Designing a minibinder against a serine aminopeptidase S33 domain-containing protein

The target is a serine aminopeptidase S33 domain-containing protein from Acidobacteriota.

Target sequence, possibly a single domain: MLVDLPAGRPRAGVVFAHPLPTEGGTMHTKVVYQSAKALARIGCVVLRFNFRGVGLSAGTWDRGRGELDDYRAALAFMAEQHPGLEIWAAGFSFGAYIATTAGADDERVCALIAIAPPVDRYEFASVKLSEKPKFIIHGERDELISITLVRHFYAQLREPRELVEIDRANHLFDGQASEVGEALVDLLEDFSCTKP

Starting binder sequence: HRAAERFLERSASFATPSGSEIQASIDDDPEGLLVALEIRRDGEQMVREAFFVDGELVDSNLAGLTEEELRVFERLLEEYRREKAAQ

Co-folded model of the target and the binder:
């Protein structure tokens, strides 16, 4: 695992899930890297980790089931390292599904962050029922997960909710991963789960 | 769709003479070049990254690498740059 530290005392902990392992996704994927650096700039401690079977991590791909357990283990680690710190669940693509699904049902998690959520592949049922603050970032020209589908998904979410569309961005945010980081700054630099 | 469906440009595995296991990767796009090493040494794991913009190192976490591990990083970067220049 890899930890990105803020300059001062952490204001929140973020557990960040990477995209689909079978397509080469890792904790070093450009969107994951840029998002982690941006969140550290606004005072977050960010935990990046590899799902089972990725990089040097043991095991093999388990089609989302084992990966949920991997995410929950990373949540437990963050909570142990930073007792009492508010925790935000975040992920990119497949990682958005894992992080927000695990986070919606976990008492340690108070905010949900989904980057390019694959809303046509997964139901996100617990996310739709959650009253935790939800932050969605999606590419306007995403060729795999249509922005129209994400707008429809967004309309089904309970408040609080925010949607940011990245102009001209595709699913991978090619050449625009830094804009994902800046969207996170814009959404979250003044946000706290414990303060309105 | 080939580039749109891949998250990494290149990956490779190495073992150093002293027995370090290294999983290395490069992710290159118009915003910059990210080089990462995941290292297992004596049962302990560590992760190191270096990010380059226009050939300039702008961010890195390379502390604690052995000389052998640093040579893997340098060789990978040299080979990648040589291959890119030949295109």
């Amino acid at each position: 695992m890899l930890v990105d530290l803020p300059a001062g005392r952490p204001r929140a902990g973020v557990v960040f899930a990477h995209p689909l392992p079978t397509e080469g996704g890792t904790m070093h994927t450009k969107v994951v890297y840029q998002s982690a650096k941006a969140l550290a700039r606004i005072g977050c401690v960010v935990l990046r980790f590899n799902f089972r079977g990725v990089g040097l991590s043991a095991g093999t791909w388990d089609r989302g089931r084992g990966e949920l357990d991997d995410y929950r283990a990373a949540l437990a680690f963050m909570a142990e390292q930073h007792p009492g710190l508010e925790i935000w669940a975040a992920g990119f693509s497949f990682g958005a599904y894992i992080a927000t699904t695990a986070g919606a049902d976990d008492e340690r998690v108070c905010a949900l962050i989904a980057i390019a959520p694959p809303v046509d592949r997964y139901e996100f049922a617990s996310v739709k029922l959650s009253e935790k603050p939800k932050f969605i970032i999606h590419g306007e020209r995403d060729e795999l997960i249509s922005i129209t589908l994400v707008r429809h998904f967004y309309a089904q979410l309970r408040e609080p909710r925010e949607l940011v569309e990245i102009d001209r961005a595709n699913h991978l945010f090619d050449g625009q991963a830094s804009e994902v980081g800046e969207a996170l700054v814009d959404l979250l630099e003044d946000f706290s789960c414990t303060k309105p | 769709h080939r580039a749109a469906e891949r998250f990494l440009e290149r990956s490779a595995s190495f073992a150093t003479p002293s027995g370090s296991e290294i999983q290395a990767s490069i992710d290159d796009d118009p915003e910059g070049l990210l080089v990462a090493l995941e290292i297992r040494r004596d049962g302990e794991q560590m992760v190191r990254e270096a990010f380059f913009v226009d050939g300039e190192l702008v961010d890195s976490n390379l502390a604690g690498l052995t000389e052998e591990e640093l040579r893997v990083f340098e060789r990978l970067l040299e080979e990648y740059r040589r291959e890119k220049a030949a295109q």

Every structure and outcome here is a computer prediction, with nothing measured in a lab.

Does swapping the binder's A to S at position 4 push predicted affinity up or down? Neither, it seems. In its loop, A4 only grazes the target's E143 and L172, while serine rests against the target's L144. Trading one small side chain for another appears to matter little, and the starting design remains the parent sequence, the best so far and the base for each new round.

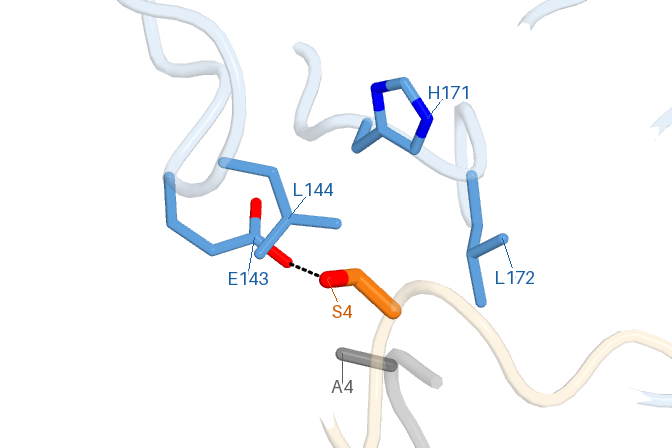
A to S at position 4 near target E143, L144, H171 and L172, with the old side chain gray, the new one orange and target residues blue. In every panel, a dashed line is a polar contact in that particular model; the text goes by what most predictions agree on, which may be fewer bonds.

Do E to M at position 38 and F to I at position 51 leave predicted binding unchanged? No, it falls sharply, and both swaps are dropped. The binder's strand residue E38 hydrogen-bonds to the target's H28, N50 and L56 backbone, a polar role that methionine is poorly suited to fill. The binder now docks differently, with M38 against target T22, while I51 on the next strand keeps phenylalanine's contact with target Y33 but loses K30. Neither swap can be blamed alone.

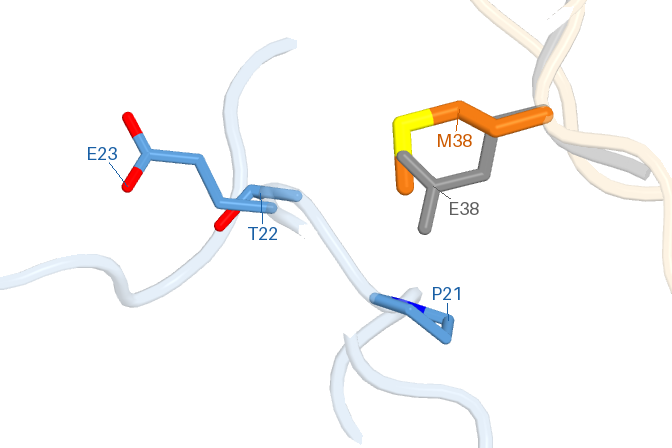
E to M at position 38 near target P21, T22 and E23, with the old binder overlaid on the new pose.

Is H to N at position 1 expected to increase affinity? No; little change is expected. Neither residue makes lasting contact with the target from this end of the binder, and the parent sequence stays.

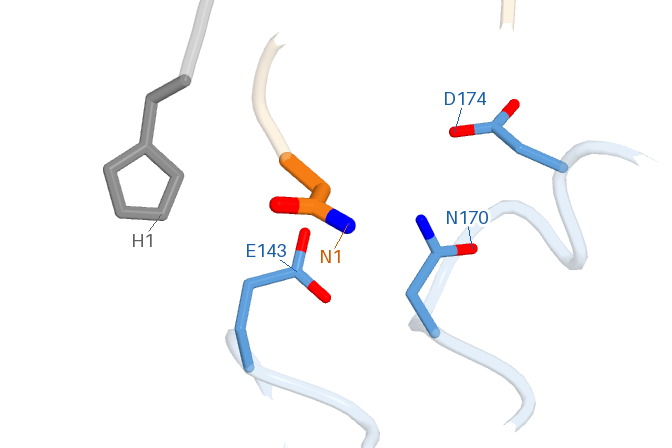
H to N at position 1 with target E143, N170 and D174, the old binder overlaid on the new pose.

Is the variant with P to F at position 30 predicted to bind less well than the parent sequence? Yes, weaker binding is predicted, so proline stays. This loop residue brushes the target's G175, whereas phenylalanine finds no stable partner. So faint a contact hardly explains the loss; perhaps proline's rigidity helps position the binder's neighboring D29 and E31, which both engage the target.

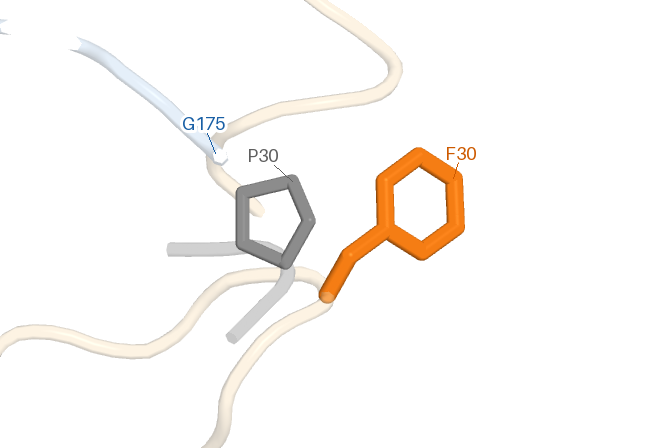
P to F at position 30 near target G175.

Are F to Y at position 7 and F to E at position 51 neutral as far as binding goes? No, the pair is predicted to be beneficial, and it enters the parent sequence. The binder's loop residue F7 nestles among the target's P19, E23, G24, G25, T29, F92 and L172. Tyrosine keeps that packing and a backbone hydrogen bond to target E23, and adds hydrogen bonds to target S93 and H171, presumably through its hydroxyl.

At position 51, glutamate gives up packing against target K30 but hydrogen-bonds to Y33 and Q34 on a target helix. The binder's R6 also gains a salt bridge and a backbone hydrogen bond with target E23. Both swaps plausibly satisfy polar partners that phenylalanine cannot, though this round does not separate their effects.

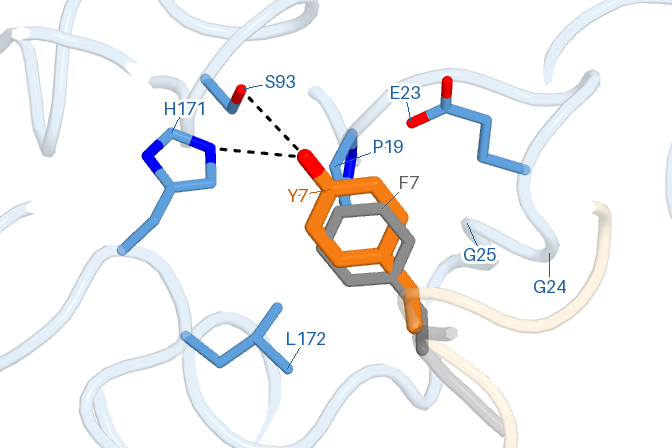
F to Y at position 7 among target P19, E23, G24, G25, S93, H171 and L172.

In your opinion, does L to F at position 76 move predicted affinity up or down? Up, and F76 joins the parent sequence. Neither residue at this site in the binder's helix holds a contact with the target, so the contacts do not explain the gain. The larger ring might steady the binder's own fold, but that is conjecture.

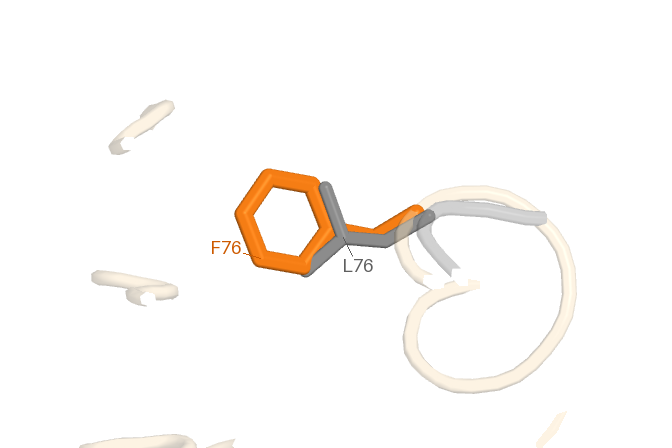
L to F at position 76, with no target residue close enough to draw.

Do R to P at position 6 and L to G at position 8 leave binding unchanged? No, predicted binding goes down, and the pair is discarded. The binder's R6 lies against target L144 and L172 and holds E23 through a salt bridge and a backbone hydrogen bond. Proline, with neither a charge nor a backbone NH, merely skims the target. Glycine gives up L8's packing against target G24, and the intervening Y7 stops packing against target H171. Either swap could be unsettling this loop.

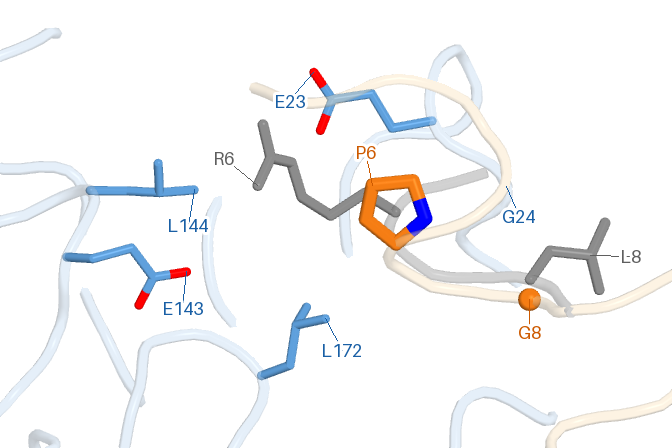
R to P at position 6 and L to G at position 8 near target E23, G24, E143, L144 and L172.

Is V to A at position 47 expected to raise affinity? No; it should stay about level, and valine is retained. On its strand, V47 touches the target's L2 and M27, while the shorter alanine reaches only L2. The binder's E49 picks up contact with target L2, and its Q45 loses target L56. Valine's extra bulk seems dispensable.

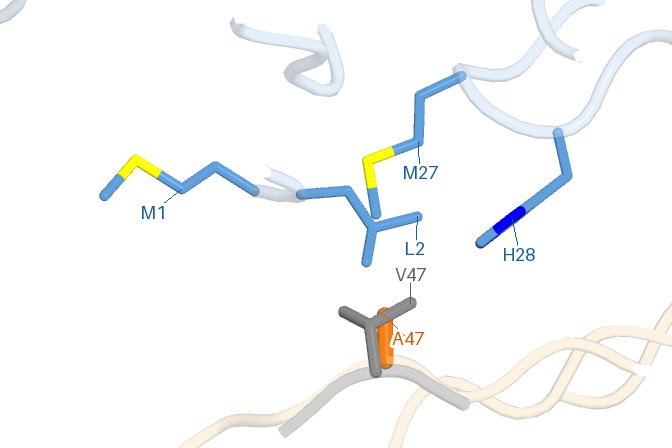
V to A at position 47 near target M1, L2, M27 and H28.

Would a variant with D to Y at position 27 and P to S at position 30 be expected to bind less well than the parent sequence? No, comparable binding is predicted, and neither swap is kept. The binder's strand residue D27 hydrogen-bonds to the backbone of target K30; tyrosine instead bonds to target T26 and lies along H28, T29 and K30. Serine only brushes target G175, and packing is lost between binder Y7 and target H171, and between binder E38 and target H28. Gains and losses may cancel, and proline is evidently not essential in this pairing.

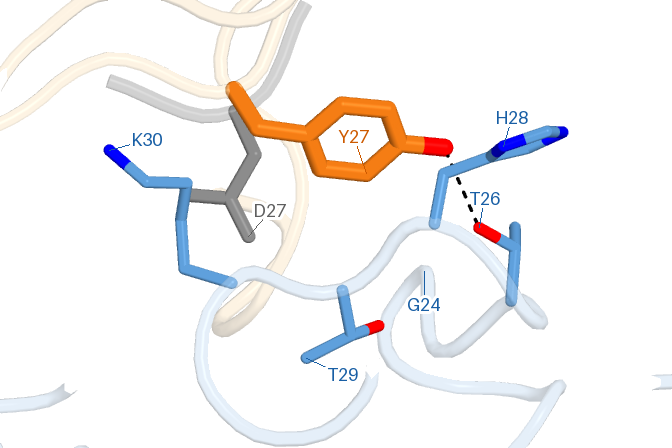
D to Y at position 27 near target G24, T26, H28, T29 and K30.

Are E to S at position 5 and R to M at position 6 neutral for binding? Yes, they are predicted to be, and the parent sequence stands. Serine hydrogen-bonds to the target backbone at E23, where glutamate uses G24. Methionine forfeits the salt bridge to target E23 but keeps the backbone hydrogen bond and the packing against target E23, L144 and L172. This suggests that charge at position 6 is optional.

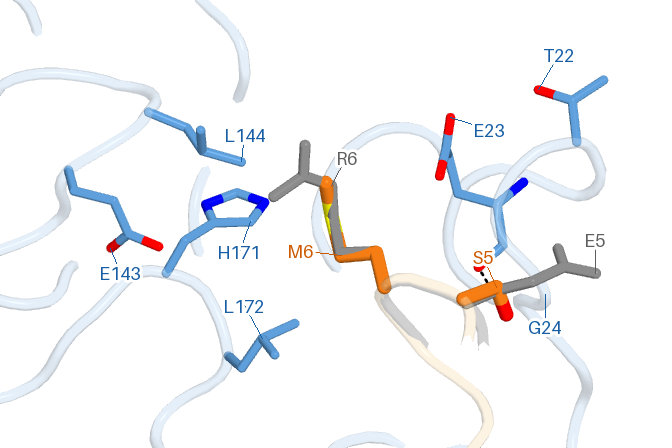
E to S at position 5 and R to M at position 6 near target E23, G24, L144 and L172.

Which way would you expect Y to W at position 7 and R to W at position 40 to push affinity? Far down, by prediction, and both are rejected. W7 holds none of tyrosine's contacts, and the binder's R6 loses its bonds to target E23. On its strand, W40 only grazes target L56, whose backbone accepts a hydrogen bond from arginine. Tryptophan may be too large for the tyrosine pocket, although the loss at position 40 could also contribute.

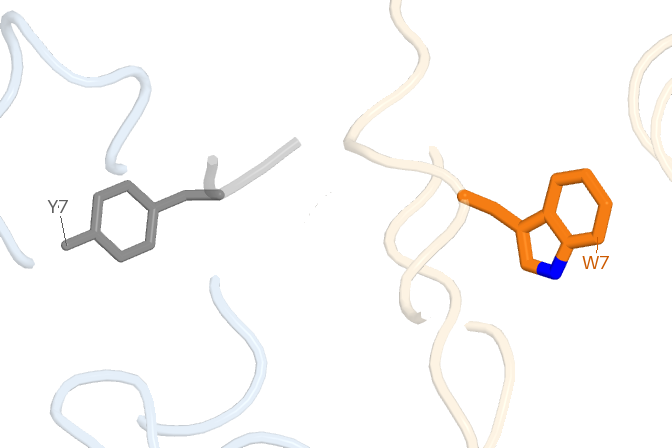
Y to W at position 7, with the old binder overlaid on the new pose and no target residue close enough to draw.

Do R to M at position 6 and D to Y at position 27 leave predicted binding unchanged? Yes, essentially, so neither carries forward. Methionine again keeps the backbone bond to target E23 and packing against L144 and L172, while tyrosine trades the bond to target K30 for one to T26. The binder's D29 gains packing against target K30 but loses its bond to the G175 backbone. Both sites seem to accept quite different chemistry.

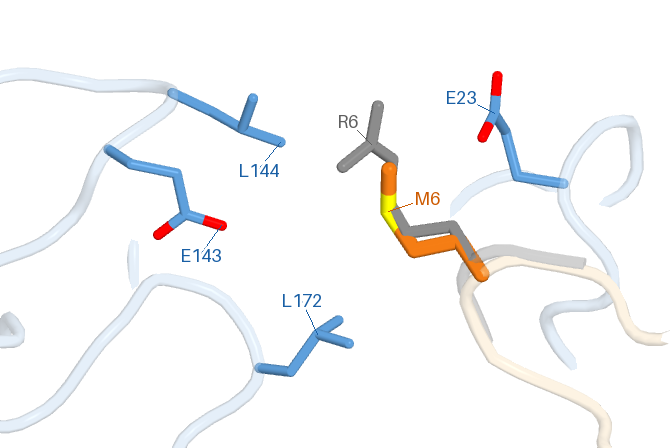
R to M at position 6 near target E23, E143, L144 and L172.

Are S to R at position 13 and D to Y at position 27 expected to increase affinity? No; no real change is expected, and the parent sequence holds. Arginine reaches from a binder strand to hydrogen-bond with the backbone of target G55, where serine has no lasting contact. Tyrosine again bonds to target T26, while binder D29 loses its bond to target G175. A new hydrogen bond need not bring a net gain.

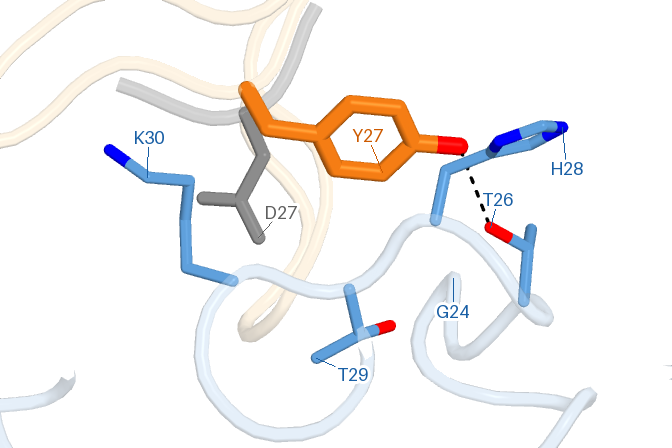
D to Y at position 27 beside target T26, H28, T29 and K30.

Is weaker binding expected from D to Y at position 27 alone? No, similar binding is predicted, and aspartate stays. The ring covers target T26, H28, T29 and K30, but the bond to the K30 backbone goes, as do binder Y7's hydrogen bonds to target S93 and H171. Either the wider packing compensates or those bonds contribute little.

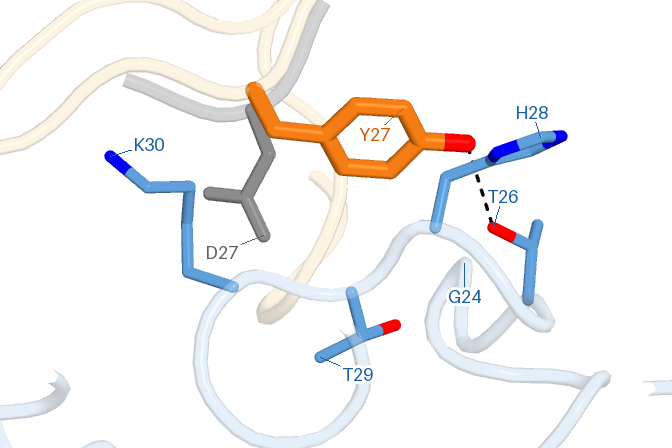
D to Y at position 27 with target G24, T26, H28, T29 and K30.

Is S to Y at position 25 a neutral swap? Yes, it is modelled as neutral and is not adopted. Serine on this strand just reaches target H28, whereas tyrosine settles against T26 and H28. Elsewhere, binder R6 loses its bonds to target E23, while binder E5 gains a hydrogen bond to target S93 and a salt bridge to R121. The loop may have alternative arrangements of similar worth.

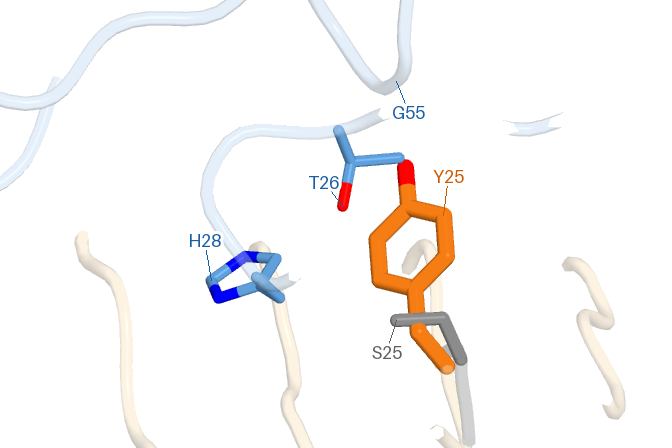
S to Y at position 25 near target T26, H28 and G55.

Would you say E to R at position 5 sends predicted affinity up or down? Neither way, apparently, and glutamate remains. E5 lies against target E23 and G24 and hydrogen-bonds to the G24 backbone. Arginine, despite its complementary charge, scarcely meets target E23, suggesting that this side chain contributes little.

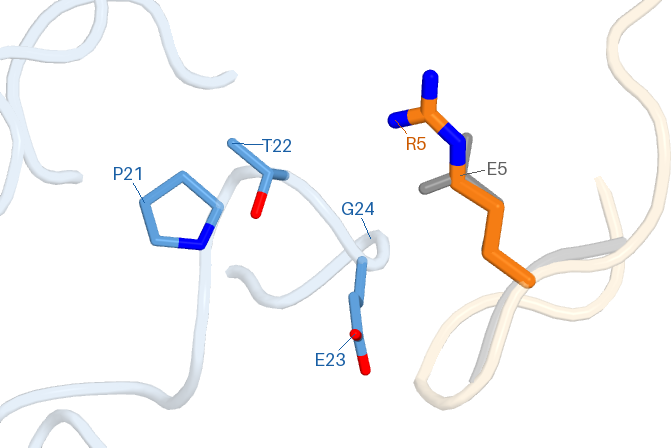
E to R at position 5 near target P21, T22, E23 and G24.

Does E to D at position 38 leave binding unchanged? Yes, predicted binding is about the same, and the parent sequence is kept. The shorter acid preserves hydrogen bonds to target H28 and N50, while losing packing against M27 and H28 and the bond to the L56 backbone. The carboxylate's bonds to those target side chains may be what matters most here.

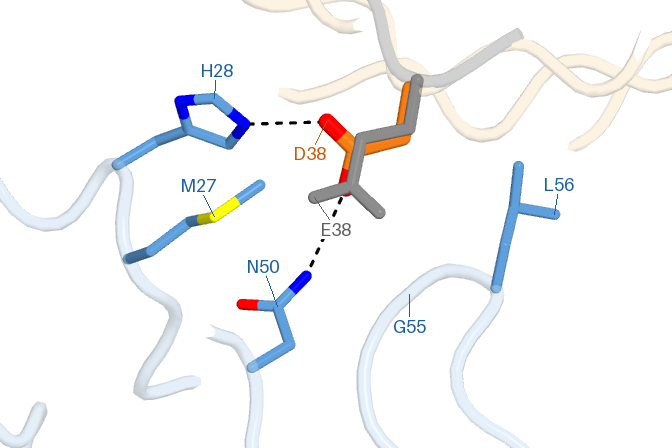
E to D at position 38 near target M27, H28, N50, G55 and L56.

The best design overall carries F to Y at position 7, F to E at position 51 and L to F at position 76, and is predicted to bind far better than the start.

Final binder sequence: HRAAERYLERSASFATPSGSEIQASIDDDPEGLLVALEIRRDGEQMVREAEFVDGELVDSNLAGLTEEELRVFERFLEEYRREKAAQ

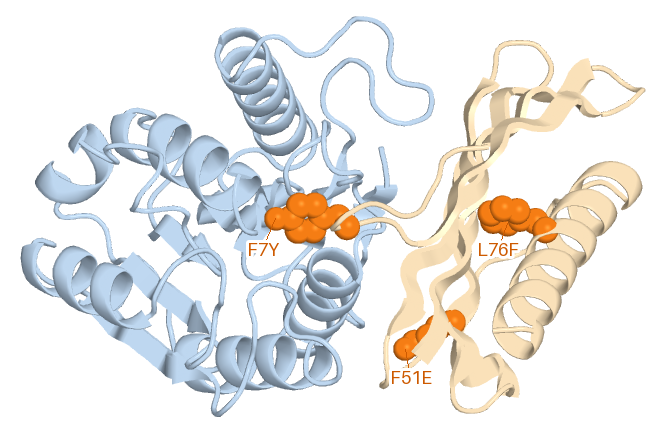
The whole final complex, with the target pale blue, the binder pale orange and side chains that differ from the start as orange spheres.

The predictions favor a binder with tyrosine at position 7, in the pocket lined by target P19, F92 and L172, together with glutamate at position 51 facing target Y33 and Q34. They also favor phenylalanine at position 76, away from the interface, and accept either acid at position 38 against target H28 and N50. Position 6 suits a long side chain, arginine or methionine, with a backbone free to bond to target E23. The binder's E31, E49 and D59 supply further polar contacts, though no round tests them.

Binder positions 1, 4, 5, 13, 25, 27 and 47 tolerate the swaps tried without predicted gain. The predictions disfavor phenylalanine at position 30 and proline at 6 paired with glycine at 8. They weigh most heavily against methionine at 38 with isoleucine at 51, and against tryptophan at both 7 and 40.